# An antibody interface with a bacterial EthD domain-containing protein

A tryptophan on one of the target's strands offered a broad aromatic face and a hydrogen-bond donor in a single side chain. Nearby, a helical stretch presented an arginine, an aspartate and several nonpolar residues. This site belonged to a bacterial EthD domain-containing protein, and the binder was an antibody Fv.

Target sequence: MYRLTVLYGHPEDPAAFDEYYAETHIPLARKMKGLTGWTIGHCEAAEDGGKPPYYMIVGLYAESREALEAILASPEGRATVDDVPNFATGGAWFFFDDEQPIIPVSLS

Starting Fv: VH: QITLKESGPTLVKPTQTLTLTCTVSGFSLDEEWIHWIRQPPGKALEWLGVIGSSGGTKYNAAFMSRLTITKDNSKNQVVLTMNNMDPVDTATYYCARMGILWSEDIYWGQGTLVTVSS VL: DIQMTQSPSSLSASVGDRVTITCKASQDIKNRLAWYQQKPGKAPKLLIYDATSRKTGVPDRFSGSGYGTDFTFTISSLQPEDIATYFCQQSLVFPYTFGQGTKLEIK

Backbone model:
């Protein structure tokens, strides 16, 4: 299973980030076809109360490298990537890998 | 082949408005962000602003009162307009594409020297 | 705005010398730092991106290190063609900001 992980840095205005992401970015990104998974998680503080290094982690999944690359190269994928600087005031980092499950993810 | 080229006047009088055009080739302005950056002779580069794929702009606060960036996607052109030029605005002006997904996707124009004097 | 403070402002070295240039950001920029080479009358040329990654086609003698606020650019064995001005750029937040440059000369 091929994965793109996106790390978002801490934005200047977290409430504005969350609102834009939910109301504008997600609807734009939902136009992409062929994803096999899409997950979002806000980073939580460490047990000692320390601020985590990043604000939000996103996972995008496809059946293969070729499938994910084709999705990102589509008009919908390009529009999604091009929207990132409109809200990612703390920066964004993109990581690609071929995820190997040790214990398969199960959502209940 | 990805290219950017700046064009416009090389001499401008104080108080006049500068208009520079960045003509791009090898990619679509619908999909990329184009930055304007200048370099005064012998000094550091200064970021002026950017226009996004959808036409939204962001400006350096130091210049925003007299700076406008526009584009025409059908002509592959991005236009910088800077009002009320002063001799301190003498610089080489660059347009550049800087990738969002891939940090190494960076392309600069050749630059054009603009001299502001009477 | 994030200030980028670069040192030294100029440097003179011999062919074969190891050259080190430093860049300090006024706040944490993680790895969002690039190193450029600029020769007179030319546009900047990207050498290092994301603080440590060498752009394809850039010789192995060029390297970058650092994270957070303190960054170092190294030329391991100076060559005659390396005469240029070198500078850093942060790309974390707008406005993007640049170091003042280090003018490198050969003795």
């Amino acid at each position: 299973m091929y994965r793109l992980t996106v790390l978002y840095g801490h934005p200047e205005d977290p409430a504005a980030f969350d609102e834009y992401y939910a109301e504008t970015h997600i609807p734009l990104a939902r136009k992409m076809k062929g994803l096999t998974g899409w997950t979002i998680g806000h980073c939580e503080a460490a047990e000692d109360g320390g601020k985590p290094p990043y604000y939000m982690i996103v996972g995008l999944y496809a059946e293969s490298r070729e499938a994910l690359e084709a999705i990102l190269a589509s008009p919908e994928g390009r529009a999604t990537v091009d929207d990132v600087p409109n809200f990612a005031t703390g920066g964004a980092w993109f990581f690609f890998d071929d995820e190997q499950p040790i214990i398969p993810v199960s959502l209940s | 082949q990805i290219t950017l080229k700046e064009s416009g006047p090389t001499l401008v009088k104080p108080t006049q408005t500068l208009t520079l055009t960045c003509t791009v080739s090898g990619f679509s302005l619908d999909e990329e962000w184009i930055h304007w950056i200048r370099q005064p002779p012998g000094k550091a580069l200064e970021w002026l602003g950017v226009i996004g794929s959808s036409g939204g702009t962001k400006y350096n606060a130091a210049f925003m009162s007299r700076l406008t960036i526009t584009k025409d996607n059908s002509k592959n052109q991005v236009v910088l307009t800077m009002n009320n030029m002063d001799p301190v605005d003498t610089a080489t002006y660059y347009c550049a594409r800087m990738g969002i997904l891939w940090s190494e996707d960076i392309y600069w124009g050749q630059g054009t020297l603009v001299t502001v004097s009477s | 705005d994030i200030q980028m403070t670069q040192s030294p402002s100029s440097l003179s070295a011999s062919v074969g010398d190891r050259v080190t240039i430093t860049c300090k950001a006024s706040q944490d920029i993680k790895n969002r730092l690039a190193w450029y080479q600029q020769k007179p009358g030319k546009a900047p040329k990207l050498l290092i991106y994301d603080a440590t990654s060498r752009k394809t086609g850039v010789p192995d003698r060029f390297s970058g290190s650092g994270y957070g606020t303190d960054f170092t650019f190294t030329i391991s064995s100076l060559q005659p063609e390396d005469i240029a001005t070198y500078f850093c750029q942060q790309s974390l937040v707008f406005p993007y900001t640049f170091g003042q440059g280090t003018k490198l000369e050969i003795k």

Binder residues are marked HC (heavy chain) or LC (light chain), and numbering is sequential along each chain. All structures, and all gains, losses and ties, were estimated by computation rather than measured. Each round made one swap in the working design, the best-ranked variant up to that point.

## The HC loops at the helix and the LC at the strand

Round 1 swapped W to H at position 33 in HC CDR1. The tryptophan packed against target P85 and N86 and hydrogen-bonded to the backbone of target D82. Computed binding went down sharply, and the tryptophan stayed. The variant could not be placed reliably on the target, perhaps because the smaller, more polar ring covered too little of this surface.

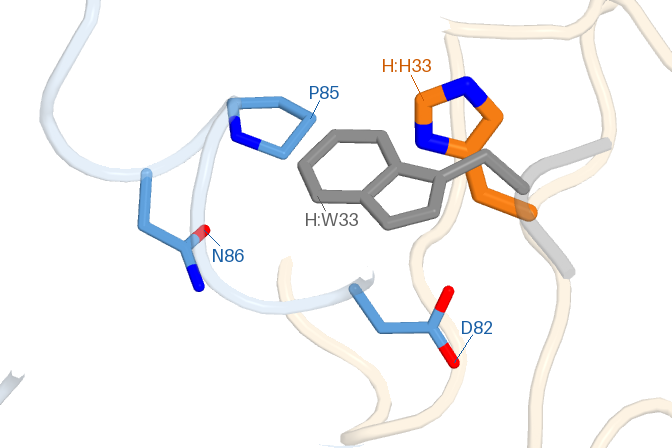
W to H at HC position 33, overlaid on the earlier pose near target D82, P85 and N86, with the old side chain gray, the new one orange and target residues blue. The close-ups each come from a single predicted structure, whose polar contacts are dashed; the text follows the consensus of the predictions, so the two can differ.

In round 2, the swap was D to E at position 30 in HC CDR1, where the aspartate only grazed target D82. The variant ranked far better and became the working design. HC E30 made a backbone hydrogen bond to target R78, and LC K30 gained a hydrogen bond to the backbone of target P53. Changes in both chains suggested that the whole Fv had settled differently.

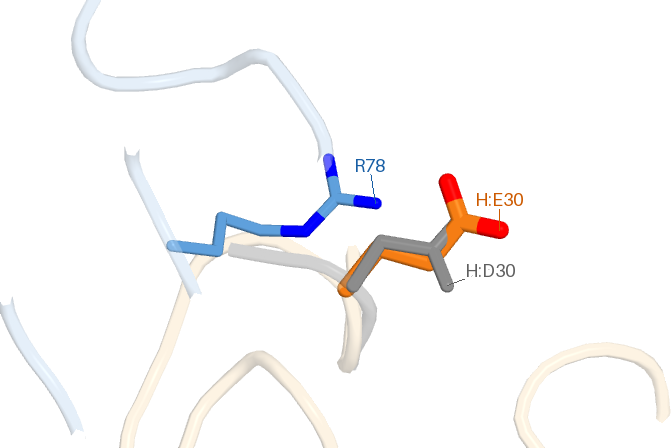
D to E at HC position 30 near target R78, with the old binder overlaid on the new pose.

Round 3 tried N to K at position 31 in LC CDR1, replacing an asparagine hydrogen-bonded to target W93, the strand tryptophan. The swap was predicted to weaken binding greatly and was dropped. No dependable bound structure emerged. A long, charged lysine probably could not reproduce the geometry of the short, neutral amide.

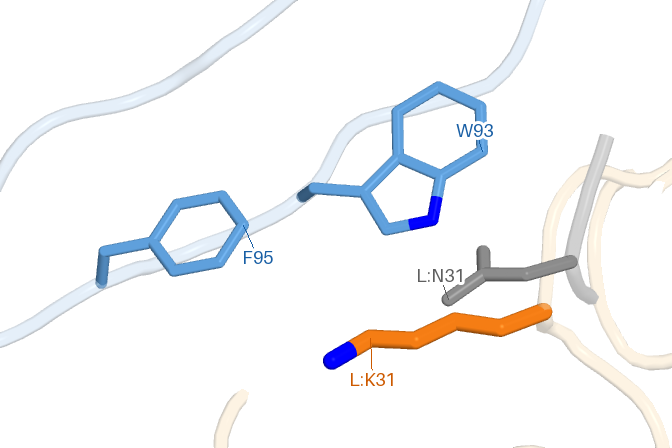
N to K at LC position 31, with target W93 and F95.

Round 4 introduced G to H at position 52 in HC CDR2, where the glycine lay just within reach of target D82. This was expected to reduce affinity severely, so the glycine remained. The variant's placement was uncertain, leaving no contacts to interpret, although a rigid, polar ring may have fitted poorly there.

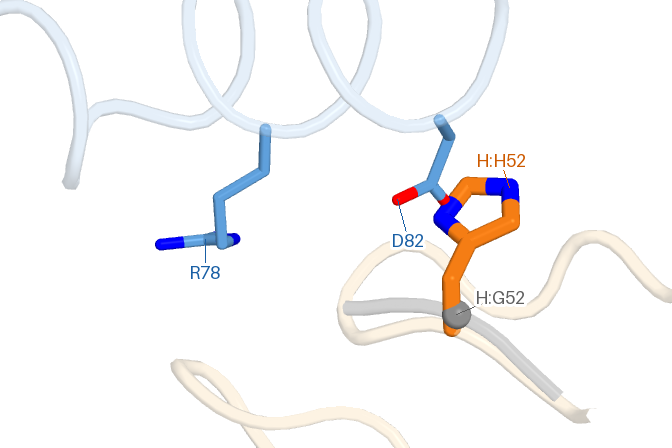
G to H at HC position 52, overlaid on the earlier pose near target R78 and D82.

Round 5 swapped E to Q at position 31 in HC CDR1. The glutamate had formed a salt bridge with target R78 at the start but hardly met it in the working design. Computed binding went up, and the swap was carried forward. HC Q31 packed against target A73 and hydrogen-bonded to its backbone, while HC S53 and the backbone of HC G55 gained hydrogen bonds to target D82. Unlike a carboxylate, an amide can donate a hydrogen bond to a backbone carbonyl, which plausibly helped.

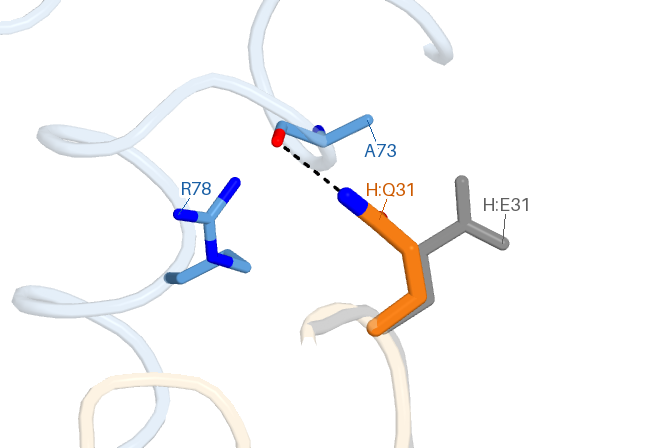
E to Q at HC position 31, with target A73 and R78.

In round 6 came S to Y at position 53 in HC CDR2. The serine rested against target R78 and hydrogen-bonded to target D82 through both backbone and side chain. The ranking scarcely moved, and the serine stayed. The tyrosine kept the backbone bond and packed against target R78, V81 and D82. HC E30 gained a salt bridge with target R78, and HC W33 and S54 gained hydrogen bonds to target D82 but lost some packing. Gains and losses apparently balanced.

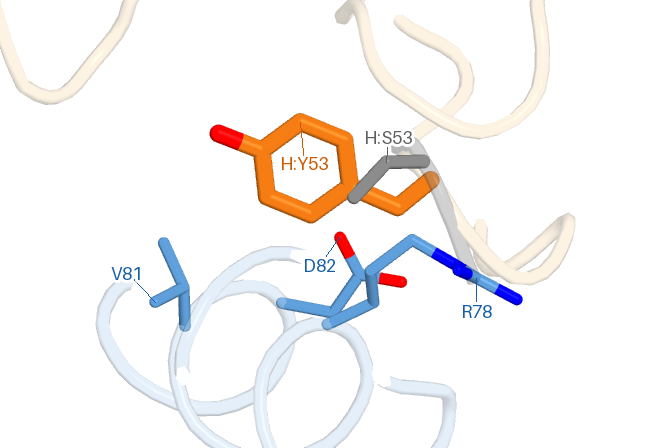
S to Y at HC position 53, with target R78, V81 and D82.

## The LC loops around target W93

Round 7 tested R to N at position 32 in LC CDR1. The arginine lay against target W93 and hydrogen-bonded to the backbone of target A92. Predicted to impair binding heavily, the swap was discarded. The asparagine still touched target W93 but lacked the backbone bond, probably because it was too short. HC CDR2 also lost contacts with target D82, suggesting that the arginine helped orient the entire Fv.

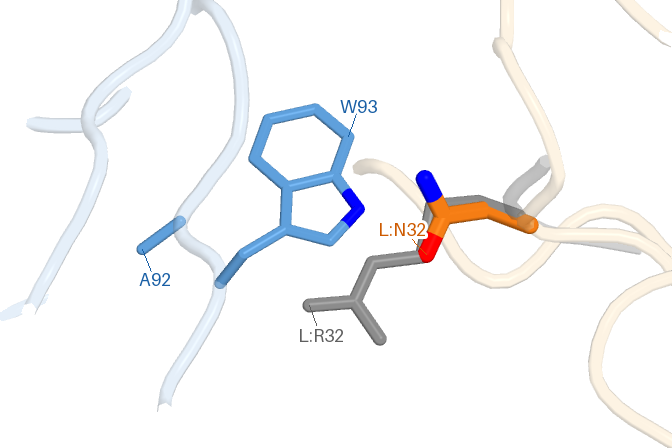
R to N at LC position 32, with target A92 and W93.

Round 8 swapped L to I at position 92 in LC CDR3, where the leucine covered target G90, G91 and W93. The variant ranked worse and was set aside. The isoleucine kept target G90 and W93 but lost G91, while HC S54 gained a hydrogen bond to target D82. Isoleucine's particular shape may have suited this surface less well.

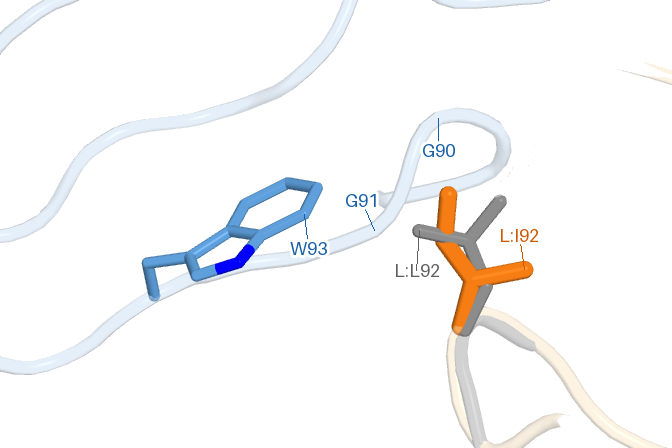
L to I at LC position 92, with target G90, G91 and W93.

## The nonpolar patch and the charged helix face

Round 9 tried I to L at position 100 in HC CDR3, where the isoleucine touched target P85 and F94. Computed binding held about level, and the isoleucine was retained. The leucine met target V84 and F94, and HC K58 lost its packing against target N86. This nonpolar patch seemed to accept either isomer.

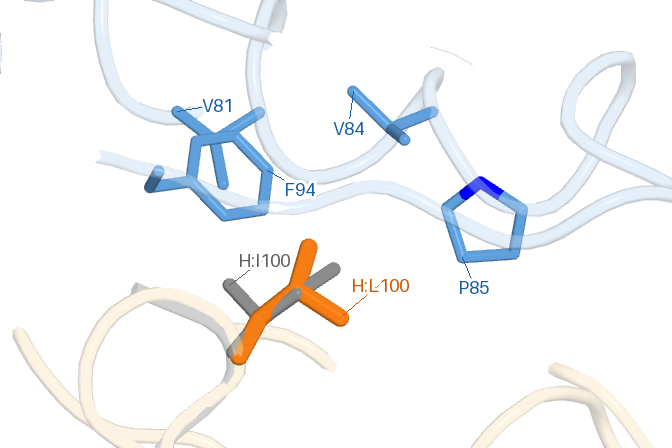
I to L at HC position 100, with target V81, V84, P85 and F94.

Round 10 swapped E to D at position 30 of the HC, where the glutamate's backbone was hydrogen-bonded to target R78. Expected affinity was essentially unchanged, and the glutamate stayed. The aspartate kept that bond and also packed against target R78. The contacts did not explain why this choice had mattered so much in round 2; the arrival of neighboring HC Q31 may have made either acid adequate.

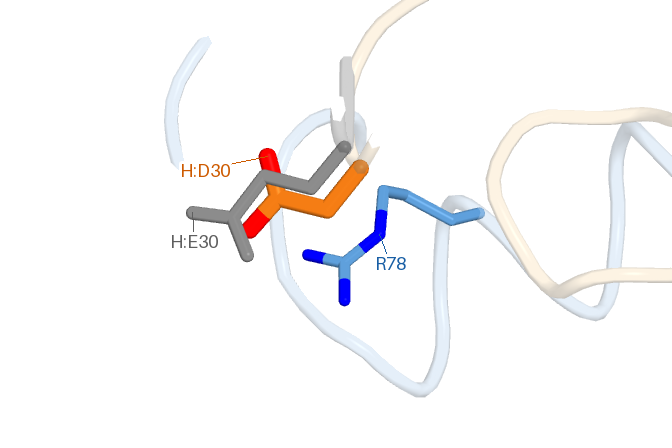
E to D at HC position 30, with target R78.

In round 11, Q to W at position 31 of the HC replaced the amide that touched target A73 and bonded to its backbone. The variant ranked far worse, leaving the glutamine in place. The tryptophan leaned on target R78 instead. The backbone bond from HC G56 to target D82 disappeared, as did HC K58's packing against target N86. The bulky ring probably could not occupy the amide's place.

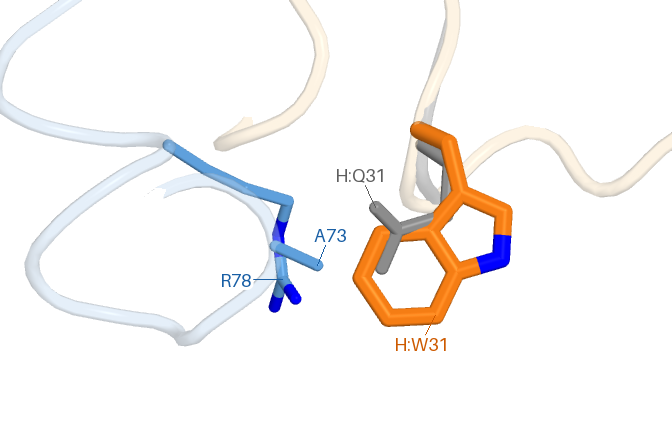
Q to W at HC position 31, with target A73 and R78.

Round 12 introduced G to L at position 52 of the HC, where the glycine still only brushed target D82. The swap was predicted to strengthen binding and entered the working design. The leucine packed against target D82, HC W33 and S54 gained hydrogen bonds to that aspartate, and HC I100 reached target V81. In exchange, HC S53 lost its side-chain bond to target D82, and HC S54 lost its packing against target R78 and A79. Given histidine's result, the space seemed to favor a flexible aliphatic group, not bulk as such.

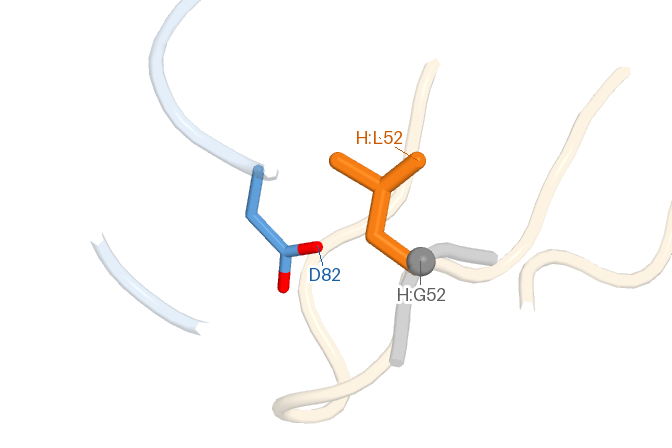
G to L at HC position 52, with target D82.

## The surface from target P85 to W93

Round 13 tested L to V at position 92 of the LC, whose leucine still spanned target G90, G91 and W93. The two designs ranked about equally, and the leucine was kept. The valine touched only target W93, while HC L101 gained contact with target F96. Since valine gave up the glycine contacts without an evident penalty, losing target G91 could not by itself explain isoleucine's result.

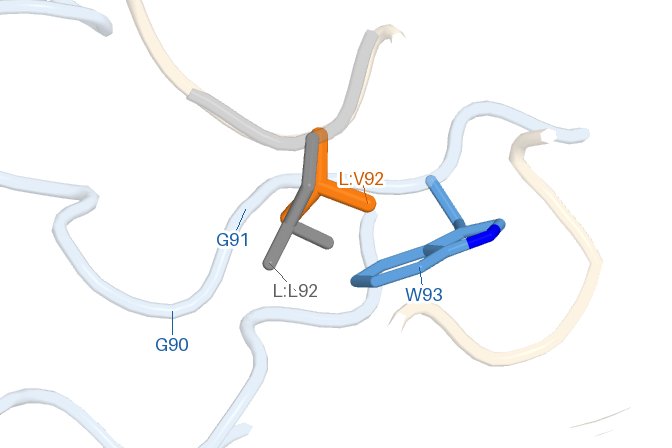
L to V at LC position 92, with target G90, G91 and W93.

Round 14 swapped K to Y at position 58 in HC CDR2, where the lysine hydrogen-bonded to target N86. Computed binding went down steeply, so the lysine remained. Modelling gave no trustworthy arrangement of the complex. A stiff aromatic side chain may have been unable to follow lysine's flexible path to the asparagine.

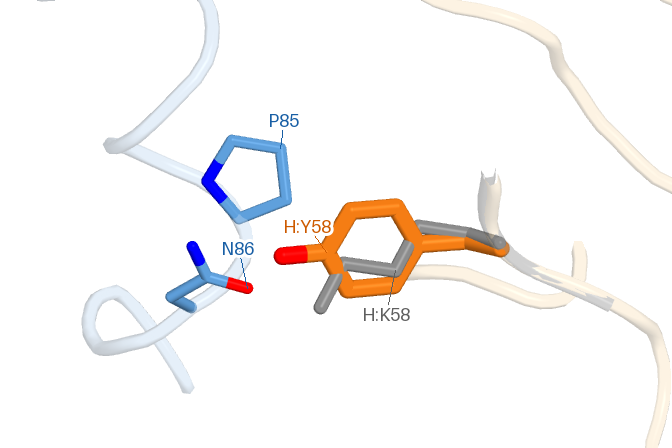
K to Y at HC position 58, overlaid on the earlier pose near target P85 and N86.

In round 15, F to Y at position 94 in LC CDR3 added a hydroxyl to a ring resting on target P85. This was expected to reduce affinity greatly and was not adopted. The tyrosine only skimmed the proline. Although HC S53 and K58 gained contacts, HC Q31 lost its hold on target A73 and HC W33 stopped packing against target D82. Accommodating the hydroxyl may have shifted the Fv.

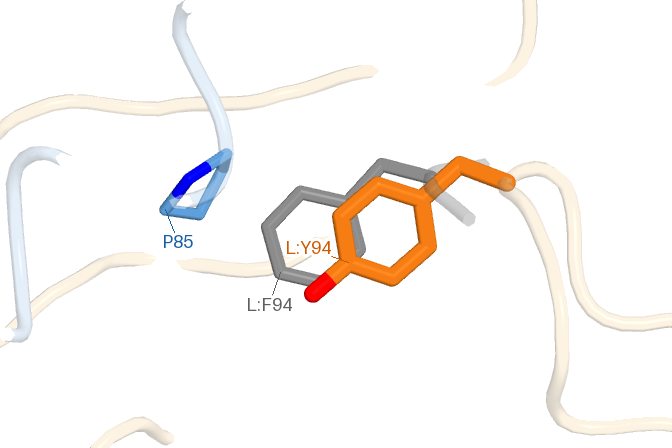
F to Y at LC position 94, with target P85.

Round 16 tried W to L at position 33 of the HC. The tryptophan now packed against target V81, D82 and P85 and hydrogen-bonded to the aspartate. The swap was predicted to weaken binding severely and was rejected. The leucine touched only target D82, and HC E30 and Q31 lost their bonds to the target. HC I100 gained contact with target P85 and HC E32 formed a salt bridge with target R78, but HC R97 brought a like charge near that arginine. As with histidine, the likely deficit was the indole's combination of breadth and a hydrogen-bond donor.

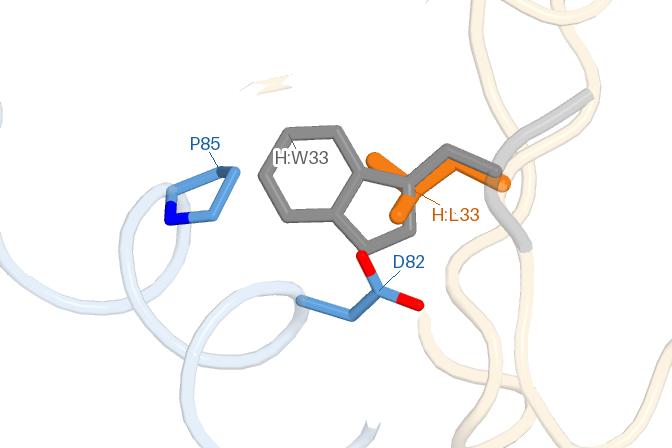
W to L at HC position 33 near target D82 and P85, with the old binder overlaid on the new pose.

## The whole interface

The best design came from round 12 and carried three HC swaps: D to E at position 30, E to Q at position 31 and G to L at position 52. It ranked far better than the start, and its interface was predicted with confidence.

Final Fv: VH: QITLKESGPTLVKPTQTLTLTCTVSGFSLEQEWIHWIRQPPGKALEWLGVILSSGGTKYNAAFMSRLTITKDNSKNQVVLTMNNMDPVDTATYYCARMGILWSEDIYWGQGTLVTVSS VL: DIQMTQSPSSLSASVGDRVTITCKASQDIKNRLAWYQQKPGKAPKLLIYDATSRKTGVPDRFSGSGYGTDFTFTISSLQPEDIATYFCQQSLVFPYTFGQGTKLEIK

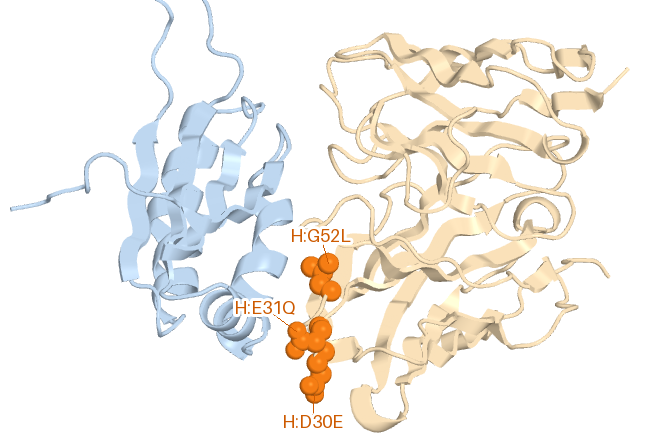
The final complex, with the target pale blue, the binder pale orange and side chains that differ from the start as orange spheres.

On the helical side, the predictions favored surrounding target D82 with packing and hydrogen bonds from HC W33, L52, S53 and S54. They also favored a neutral amide at HC 31 for the backbone of target A73, lysine at HC 58 for target N86, and phenylalanine at LC 94 for target P85. Nonpolar HC I100, L101 and W102 covered the patch formed by target V81, V84, F94 and F96. Around target W93, the preferred partners were a short amide at LC 31, a long arginine at LC 32, and leucine or valine at LC 92.

The predictions tolerated tyrosine at HC 53, leucine at HC 100 and, with HC Q31 present, either acid at HC 30. They disfavored smaller replacements for HC W33, the rings tried at HC 31, 52 and 58, lysine at LC 31, asparagine at LC 32, isoleucine at LC 92 and an added hydroxyl at LC 94.